Nanobody variants against a molybdopterin synthase sulfur carrier subunit

The starting design was a 119-residue nanobody modelled against the molybdopterin synthase sulfur carrier subunit from Synechococcales. All structures and binding effects here came from computation, not measurement. Numbering is sequential along each chain and follows no antibody scheme.

Target: MAVSADLPSQVQVRLFAGLREAMGWSEQLVELAPAADATPHQLWRQLGLQPAHPPAGVRVAINQQFATWDASLAAGDELAFLPPISGG

Starting design: EVQLVESGGGLVQPGRSLTLSCAASGFTGRILLMGWYRQAPGKQRELVAAIDDEMEAYADSVKGRFTISRDNAKNSIYLQMNSLRPEDTALYYCARFVKLPWGTLKGFWGQGTQVTVSS

Modelled complex:
Amino acid sequence: MAVSADLPSQVQVRLFAGLREAMGWSEQLVELAPAADATPHQLWRQLGLQPAHPPAGVRVAINQQFATWDASLAAGDELAFLPPISGG
Amino acid sequence: EVQLVESGGGLVQPGRSLTLSCAASGFTGRILLMGWYRQAPGKQRELVAAIDDEMEAYADSVKGRFTISRDNAKNSIYLQMNSLRPEDTALYYCARFVKLPWGTLKGFWGQGTQVTVSS
């Protein structure tokens, strides 16, 4: 059993302005579940973000590149959530 | 009066560079998020790059070639576009989003500046 072996299995989660103000924080390190595929959708739920089903228009970026909600996350990735950007 | 004015577009050959600028005036609300969008004929408007006071992010099609930046003293944002391709041809808009007192975001958009990449 190697509890310390799970430390590299973290993702840094960050919030763009809008979400940062709504949630009250800007970044957190999140440990990945050992046996699960981590996705932005799973981490949104794992962090207890509201609403539990992400609102339409919220975007995700992995390592500064827009990505899908079902993309795979790896240890050391940066995941960012962006607020909805609707047309005027 | 709120205004967003884009500039810097033009006709260029593939592989060349352009810098787009967007100057803003008349804003009184707290600006949360800024970005560049583009729309090619017959296509949906696409978010190309976004920036706030801590982070930036890019569309897959431009990551590594385009860089968003800002100059708060001039109330401006920029898009440096390198290694331009014909598929980058589009009308480019800047946008700003501000927080309203009731917790909603209000968006403001410019008129756009045309970028055409062709030989």

The binder's CDR2 lay across target Phe16, with Asp52, Asp53 and Glu54 forming salt bridges to target Arg20, and the Tyr58 backbone pairing with target Gln64 and Phe66. In CDR3, Phe97 rested against target Ile85, near the C-terminal tail. Each step was compared with the baseline, the best design up to that point.

1. Leu32 to Arg and Leu33 to Trp in CDR1 were assessed with Ala57 to Thr in CDR2; the variant was predicted to bind far less strongly than the baseline. The original side chains had packed on and around target Phe16 and Ala17. No reliable pose emerged to show which change was responsible.

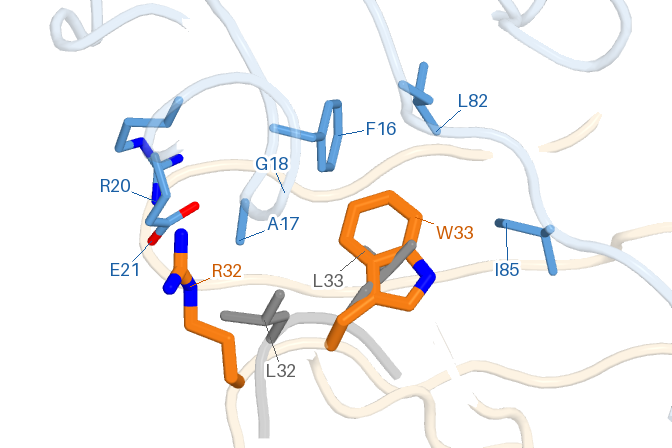
Leu33 to Trp and Leu32 to Arg, overlaid on the baseline pose near target Phe16 and Ala17, with old side chains gray, new ones orange and target residues blue. The close-ups each come from a single predicted structure, whose polar contacts are dashed; some don't hold up in repeat predictions, and the text doesn't count them.

2. According to the prediction, Ala50 to Val, Asp52 to Tyr and Ala57 to Phe, all in CDR2, made the binder much worse at holding the target. The variant could not be placed with confidence. Losing the Asp52 salt bridge to target Arg20 and adding bulk around target Phe16 were both plausible causes.

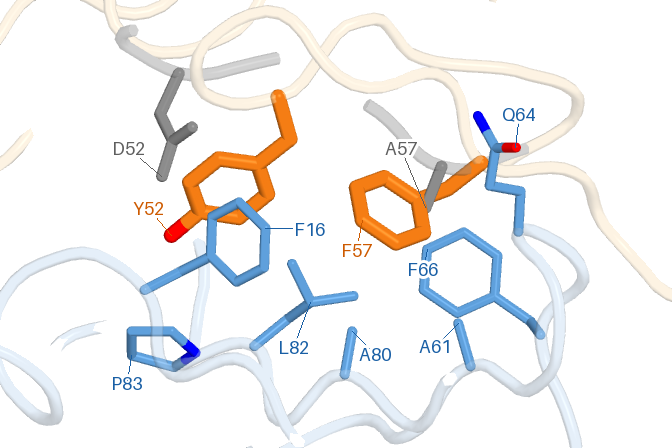
Ala57 to Phe and Asp52 to Tyr, with target Phe16, Gln64 and Phe66.

3. When Ala57 to Trp was introduced alone, predicted binding weakened sharply. Alanine had nestled among target Phe16, Gln64 and Phe66. The variant had no dependable pose, suggesting too little room there for an indole ring.

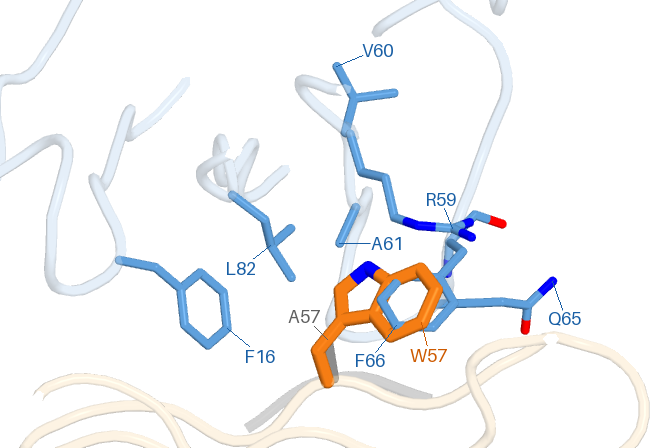
Ala57 to Trp, overlaid on the baseline pose near target Phe16 and Phe66.

4. Due to Ala57 to Arg, the modelled interaction was severely undermined, again without a settled pose. A long, charged side chain probably fitted poorly between target Phe16 and Phe66. Together with step 3, this pointed to a need for a small residue.

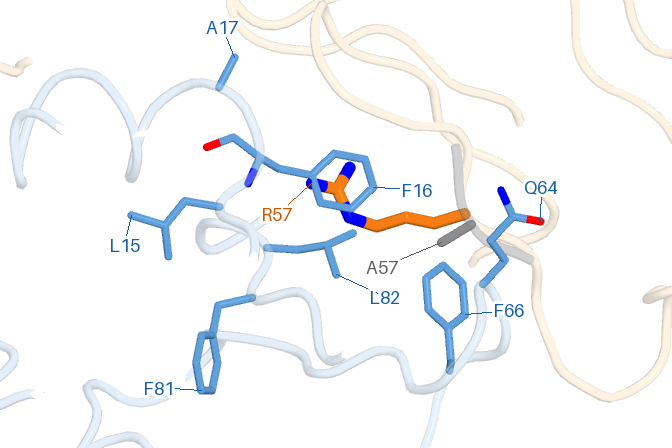
Ala57 to Arg, overlaid on the baseline pose near target Phe16, Gln64 and Phe66.

5. Tyr58 to Asp in CDR2 and Leu105 to Asp in CDR3 were assessed together; computed binding fell far below the baseline. Tyr58 had bonded through its backbone to target Gln64 and Phe66, while Leu105 had made a nonpolar contact with target Pro83. Aspartate may have suited neither role, but the pose was too uncertain to tell.

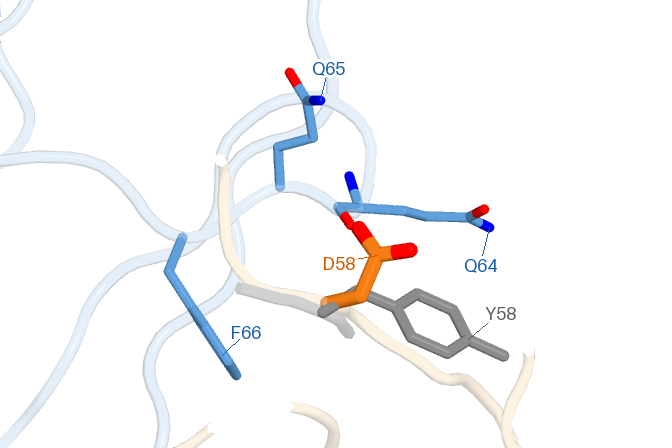
Tyr58 to Asp, with target Gln64, Gln65 and Phe66.

6. In the prediction, the CDR2 changes Ala50 to Leu, Asp52 to Ala and Tyr58 to His left the binder much worse at holding the target. No trustworthy placement was found. Alanine could not replace Asp52's bonds to target Arg20 and the Ala17 backbone, though the other changes may also have mattered.

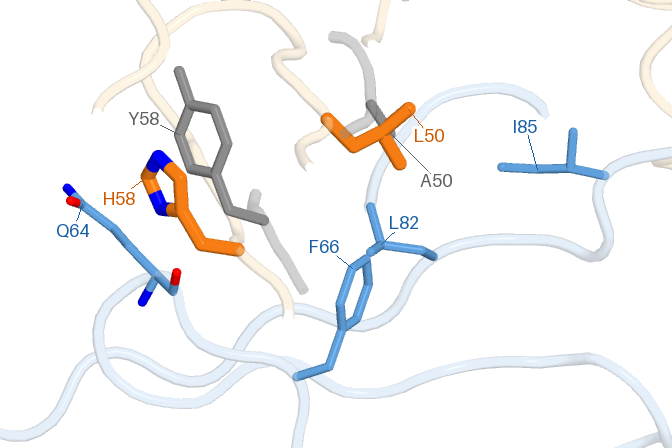
Tyr58 to His and Ala50 to Leu, with target Gln64, Phe66 and Leu82.

7. When Phe97 to Glu was introduced in CDR3, predicted binding improved. Phenylalanine had only packed against target Ile85; glutamate kept that contact and hydrogen-bonded to the side chain and backbone of target Ser86, so a polar group seemed to suit the tail. Elsewhere, binder Arg45 bonded to target Gly88 and binder Lys99 paired with target Glu21, while binder Asp53 lost its salt bridge. The change was carried forward.

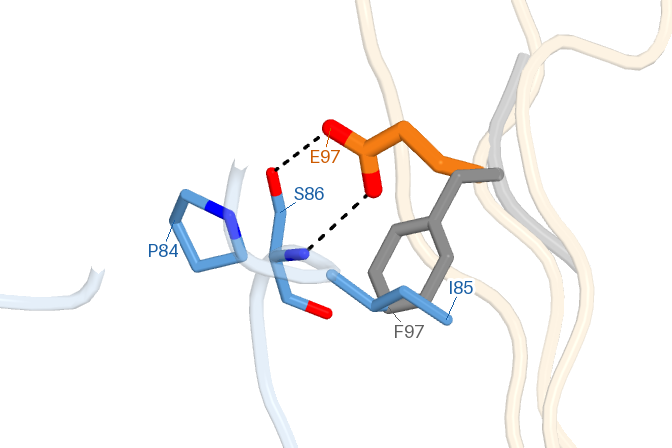
Phe97 to Glu, with target Pro84, Ile85 and Ser86.

8. Due to Glu54 to Arg in CDR2, with Thr104 to Gly and Lys106 to Glu in CDR3, the modelled interaction was reinforced. Position 54 gave up salt bridges to target Arg14 and Arg20, gained a hydrogen bond to target Ser26, and put a positive charge beside Arg20. Binder Asp53 regained its bridge. Positions 104 and 106 had little or no target contact, so the contacts did not clearly explain the gain. All three changes were kept.

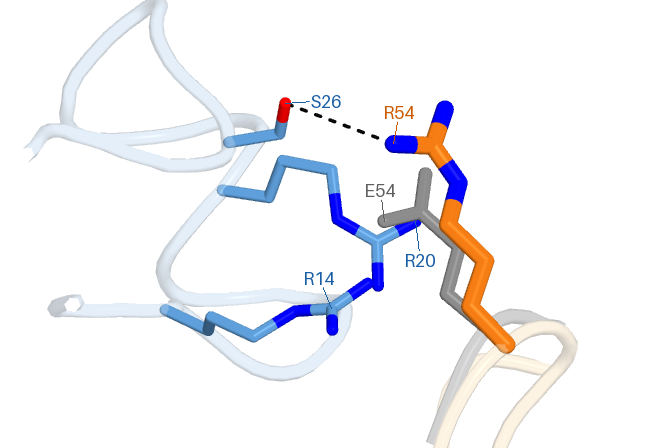
Glu54 to Arg, with target Arg14, Arg20 and Ser26.

9. Met34 to Thr in CDR1 and Met55 to Ile in CDR2 gave a variant expected to bind far less strongly than the baseline. Position 55 still met target Arg14 and Phe16 but lost Leu15, and binder positions 34 and 37 no longer reached target Ile85. The shorter, branched side chains may have disturbed packing at either site.

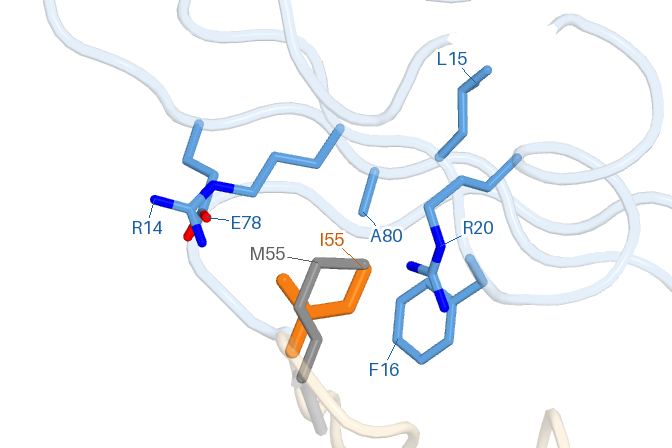
Met55 to Ile, with target Arg14, Leu15 and Phe16.

10. According to the prediction, Asp53 to Pro and Ala59 to Leu in CDR2, with Gly107 to Lys in CDR3, made the binder far worse at holding the target. Leu59 packed against target Phe66, and Lys107 engaged target Pro84 through Ser86. These gains were perhaps outweighed by losing the Asp53 bridge to target Arg20 and binder Asp60's hydrogen bond to target Gln65.

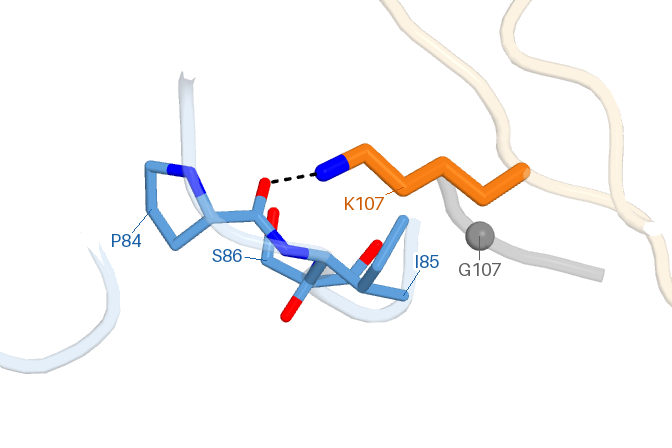
Gly107 to Lys, with target Pro84, Ile85 and Ser86.

11. When Met55 to Gly and Glu56 to Thr in CDR2 were introduced with Lys99 to Arg in CDR3, predicted binding weakened. Arg99 formed a salt bridge with target Glu21, and position 56 stayed peripheral. The likeliest cost was the methionine's packing across target Arg14, Leu15 and Phe16.

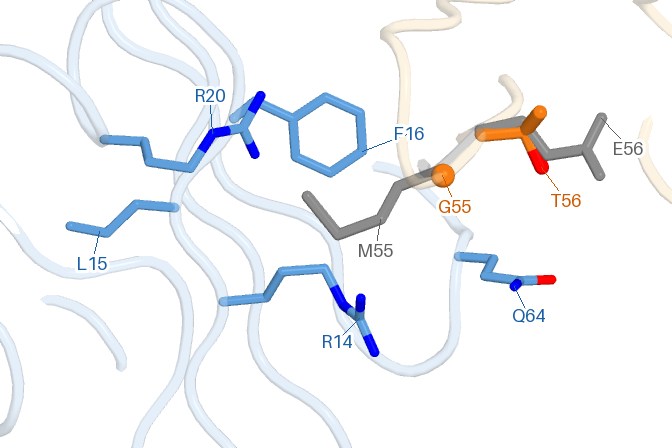
Met55 to Gly and Glu56 to Thr, with target Arg14, Phe16 and Gln64.

12. Due to Arg54 to Glu in CDR2 and Lys99 to Pro in CDR3, the computed interaction was reinforced. Glu54 recovered its salt bridges to target Arg14 and Arg20, and binder Leu4 settled against target Gly87 and Gly88. Lys99 had only grazed target Glu21; proline made no lasting contact but may have shaped the loop. Since step 8 had improved with the opposite swap at position 54, charge pairing alone could not be credited. Both changes entered the baseline.

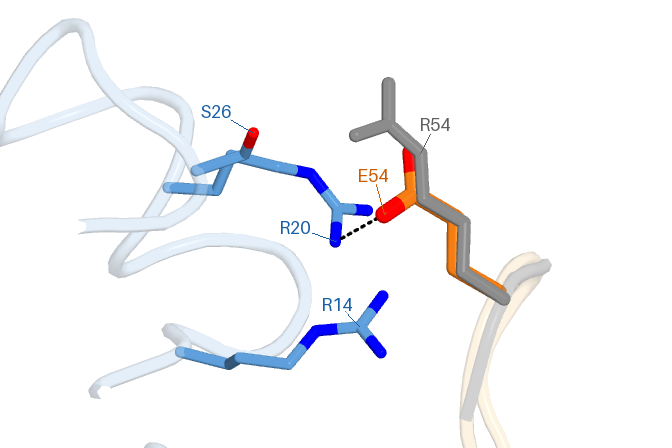
Arg54 to Glu, with target Arg14, Arg20 and Ser26.

13. Leu32 to Phe in CDR1 and Tyr58 to Ser in CDR2 were assessed together; the variant was predicted to bind much less strongly. Leucine had packed against target Ala17 and Glu21, whereas phenylalanine only brushed Ala17. Ser58 kept the backbone bonds, but binder Leu4 lost the target's tail. Poorer packing was a possible cause.

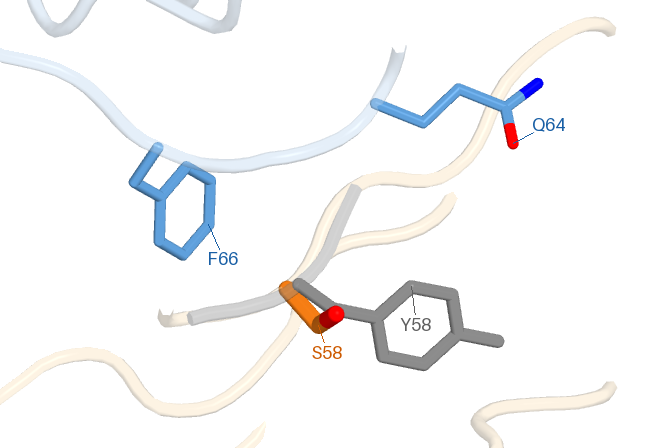
Tyr58 to Ser, with target Gln64 and Phe66.

14. In the prediction, Arg96 to Leu in CDR3 made the binder far worse at holding the target. The backbone hydrogen bond to target Ser86 vanished, leucine merely skimmed target Ile85, and binder Leu4 again lost the tail. Although binder Glu97 gained contacts, arginine apparently helped keep the backbone aligned with the tail.

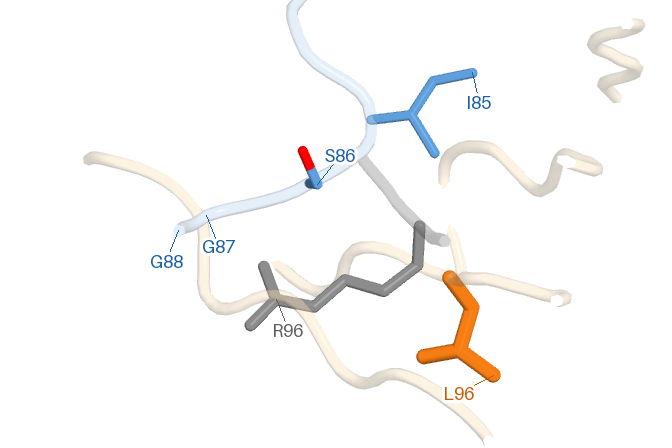
Arg96 to Leu, with target Ile85 through Gly88.

15. When Asp52 to Asn in CDR2 was introduced with Val98 to Ser and Gly107 to Lys in CDR3, modelled binding weakened greatly, leaving no credible pose. Asparagine lacked the charge that had paired with target Arg20, and serine lacked valine's nonpolar surface for target Pro84 and Ile85. Gly107 had bonded to target Ser86. Any of the three changes could have contributed.

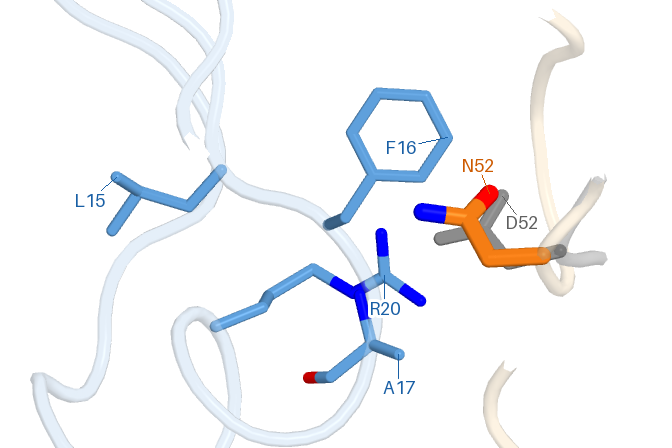
Asp52 to Asn, overlaid on the baseline pose near target Phe16, Ala17 and Arg20.

16. Due to Glu56 to Ala in CDR2 and Gly107 to Ala in CDR3, the predicted interaction was badly undermined. Position 56 remained marginal, while position 107 traded its backbone hydrogen bond to target Ser86 for packing. Binder Leu4 lost the tail, and binder Tyr37 lost its bond to target Arg59. Even a methyl group at 107 may have displaced the tail, although that change was not isolated.

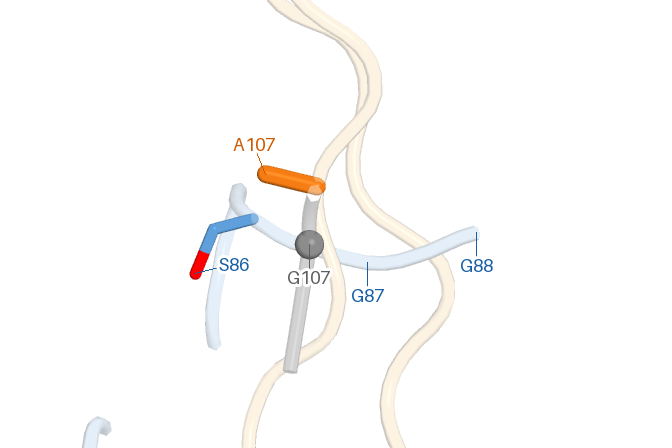
Gly107 to Ala, with target Ser86, Gly87 and Gly88.

The best design came from step 12 and differed from the start by Phe97 to Glu, Lys99 to Pro, Thr104 to Gly and Lys106 to Glu. It was predicted to bind far better than the start, with a confidently modelled interface.

Final design: EVQLVESGGGLVQPGRSLTLSCAASGFTGRILLMGWYRQAPGKQRELVAAIDDEMEAYADSVKGRFTISRDNAKNSIYLQMNSLRPEDTALYYCAREVPLPWGGLEGFWGQGTQVTVSS

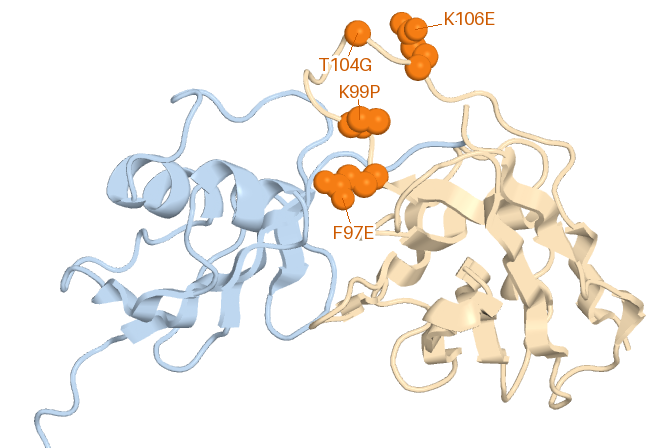
The final complex, with the target pale blue, the binder pale orange and side chains differing from the start as orange spheres.

The predictions favored a binder that held both the surface around target Phe16 and the tail. On that surface, the best design offered acids at binder positions 52 to 54 for target Arg20 and Arg14, although arginine at 54 was tolerated. It packed with Leu32, Leu33 and Met55, kept a small Ala57, and paired the Tyr58 backbone with target Gln64 and Phe66.

Along the tail, the predictions favored backbone hydrogen bonds from binder Arg96, Val98, Gly107 and Phe108, supported by nonpolar packing from Leu4, Tyr37, Trp102 and Trp109. Glutamate was preferred to phenylalanine at 97, where it finally bonded to the backbone of target Gly18. The clearest things to avoid were bulk at 57 and leucine at 96. Removing the acid at 52 or 53, shortening Met55 and adding a side chain at 107 were also disfavored, but were tested only alongside other changes.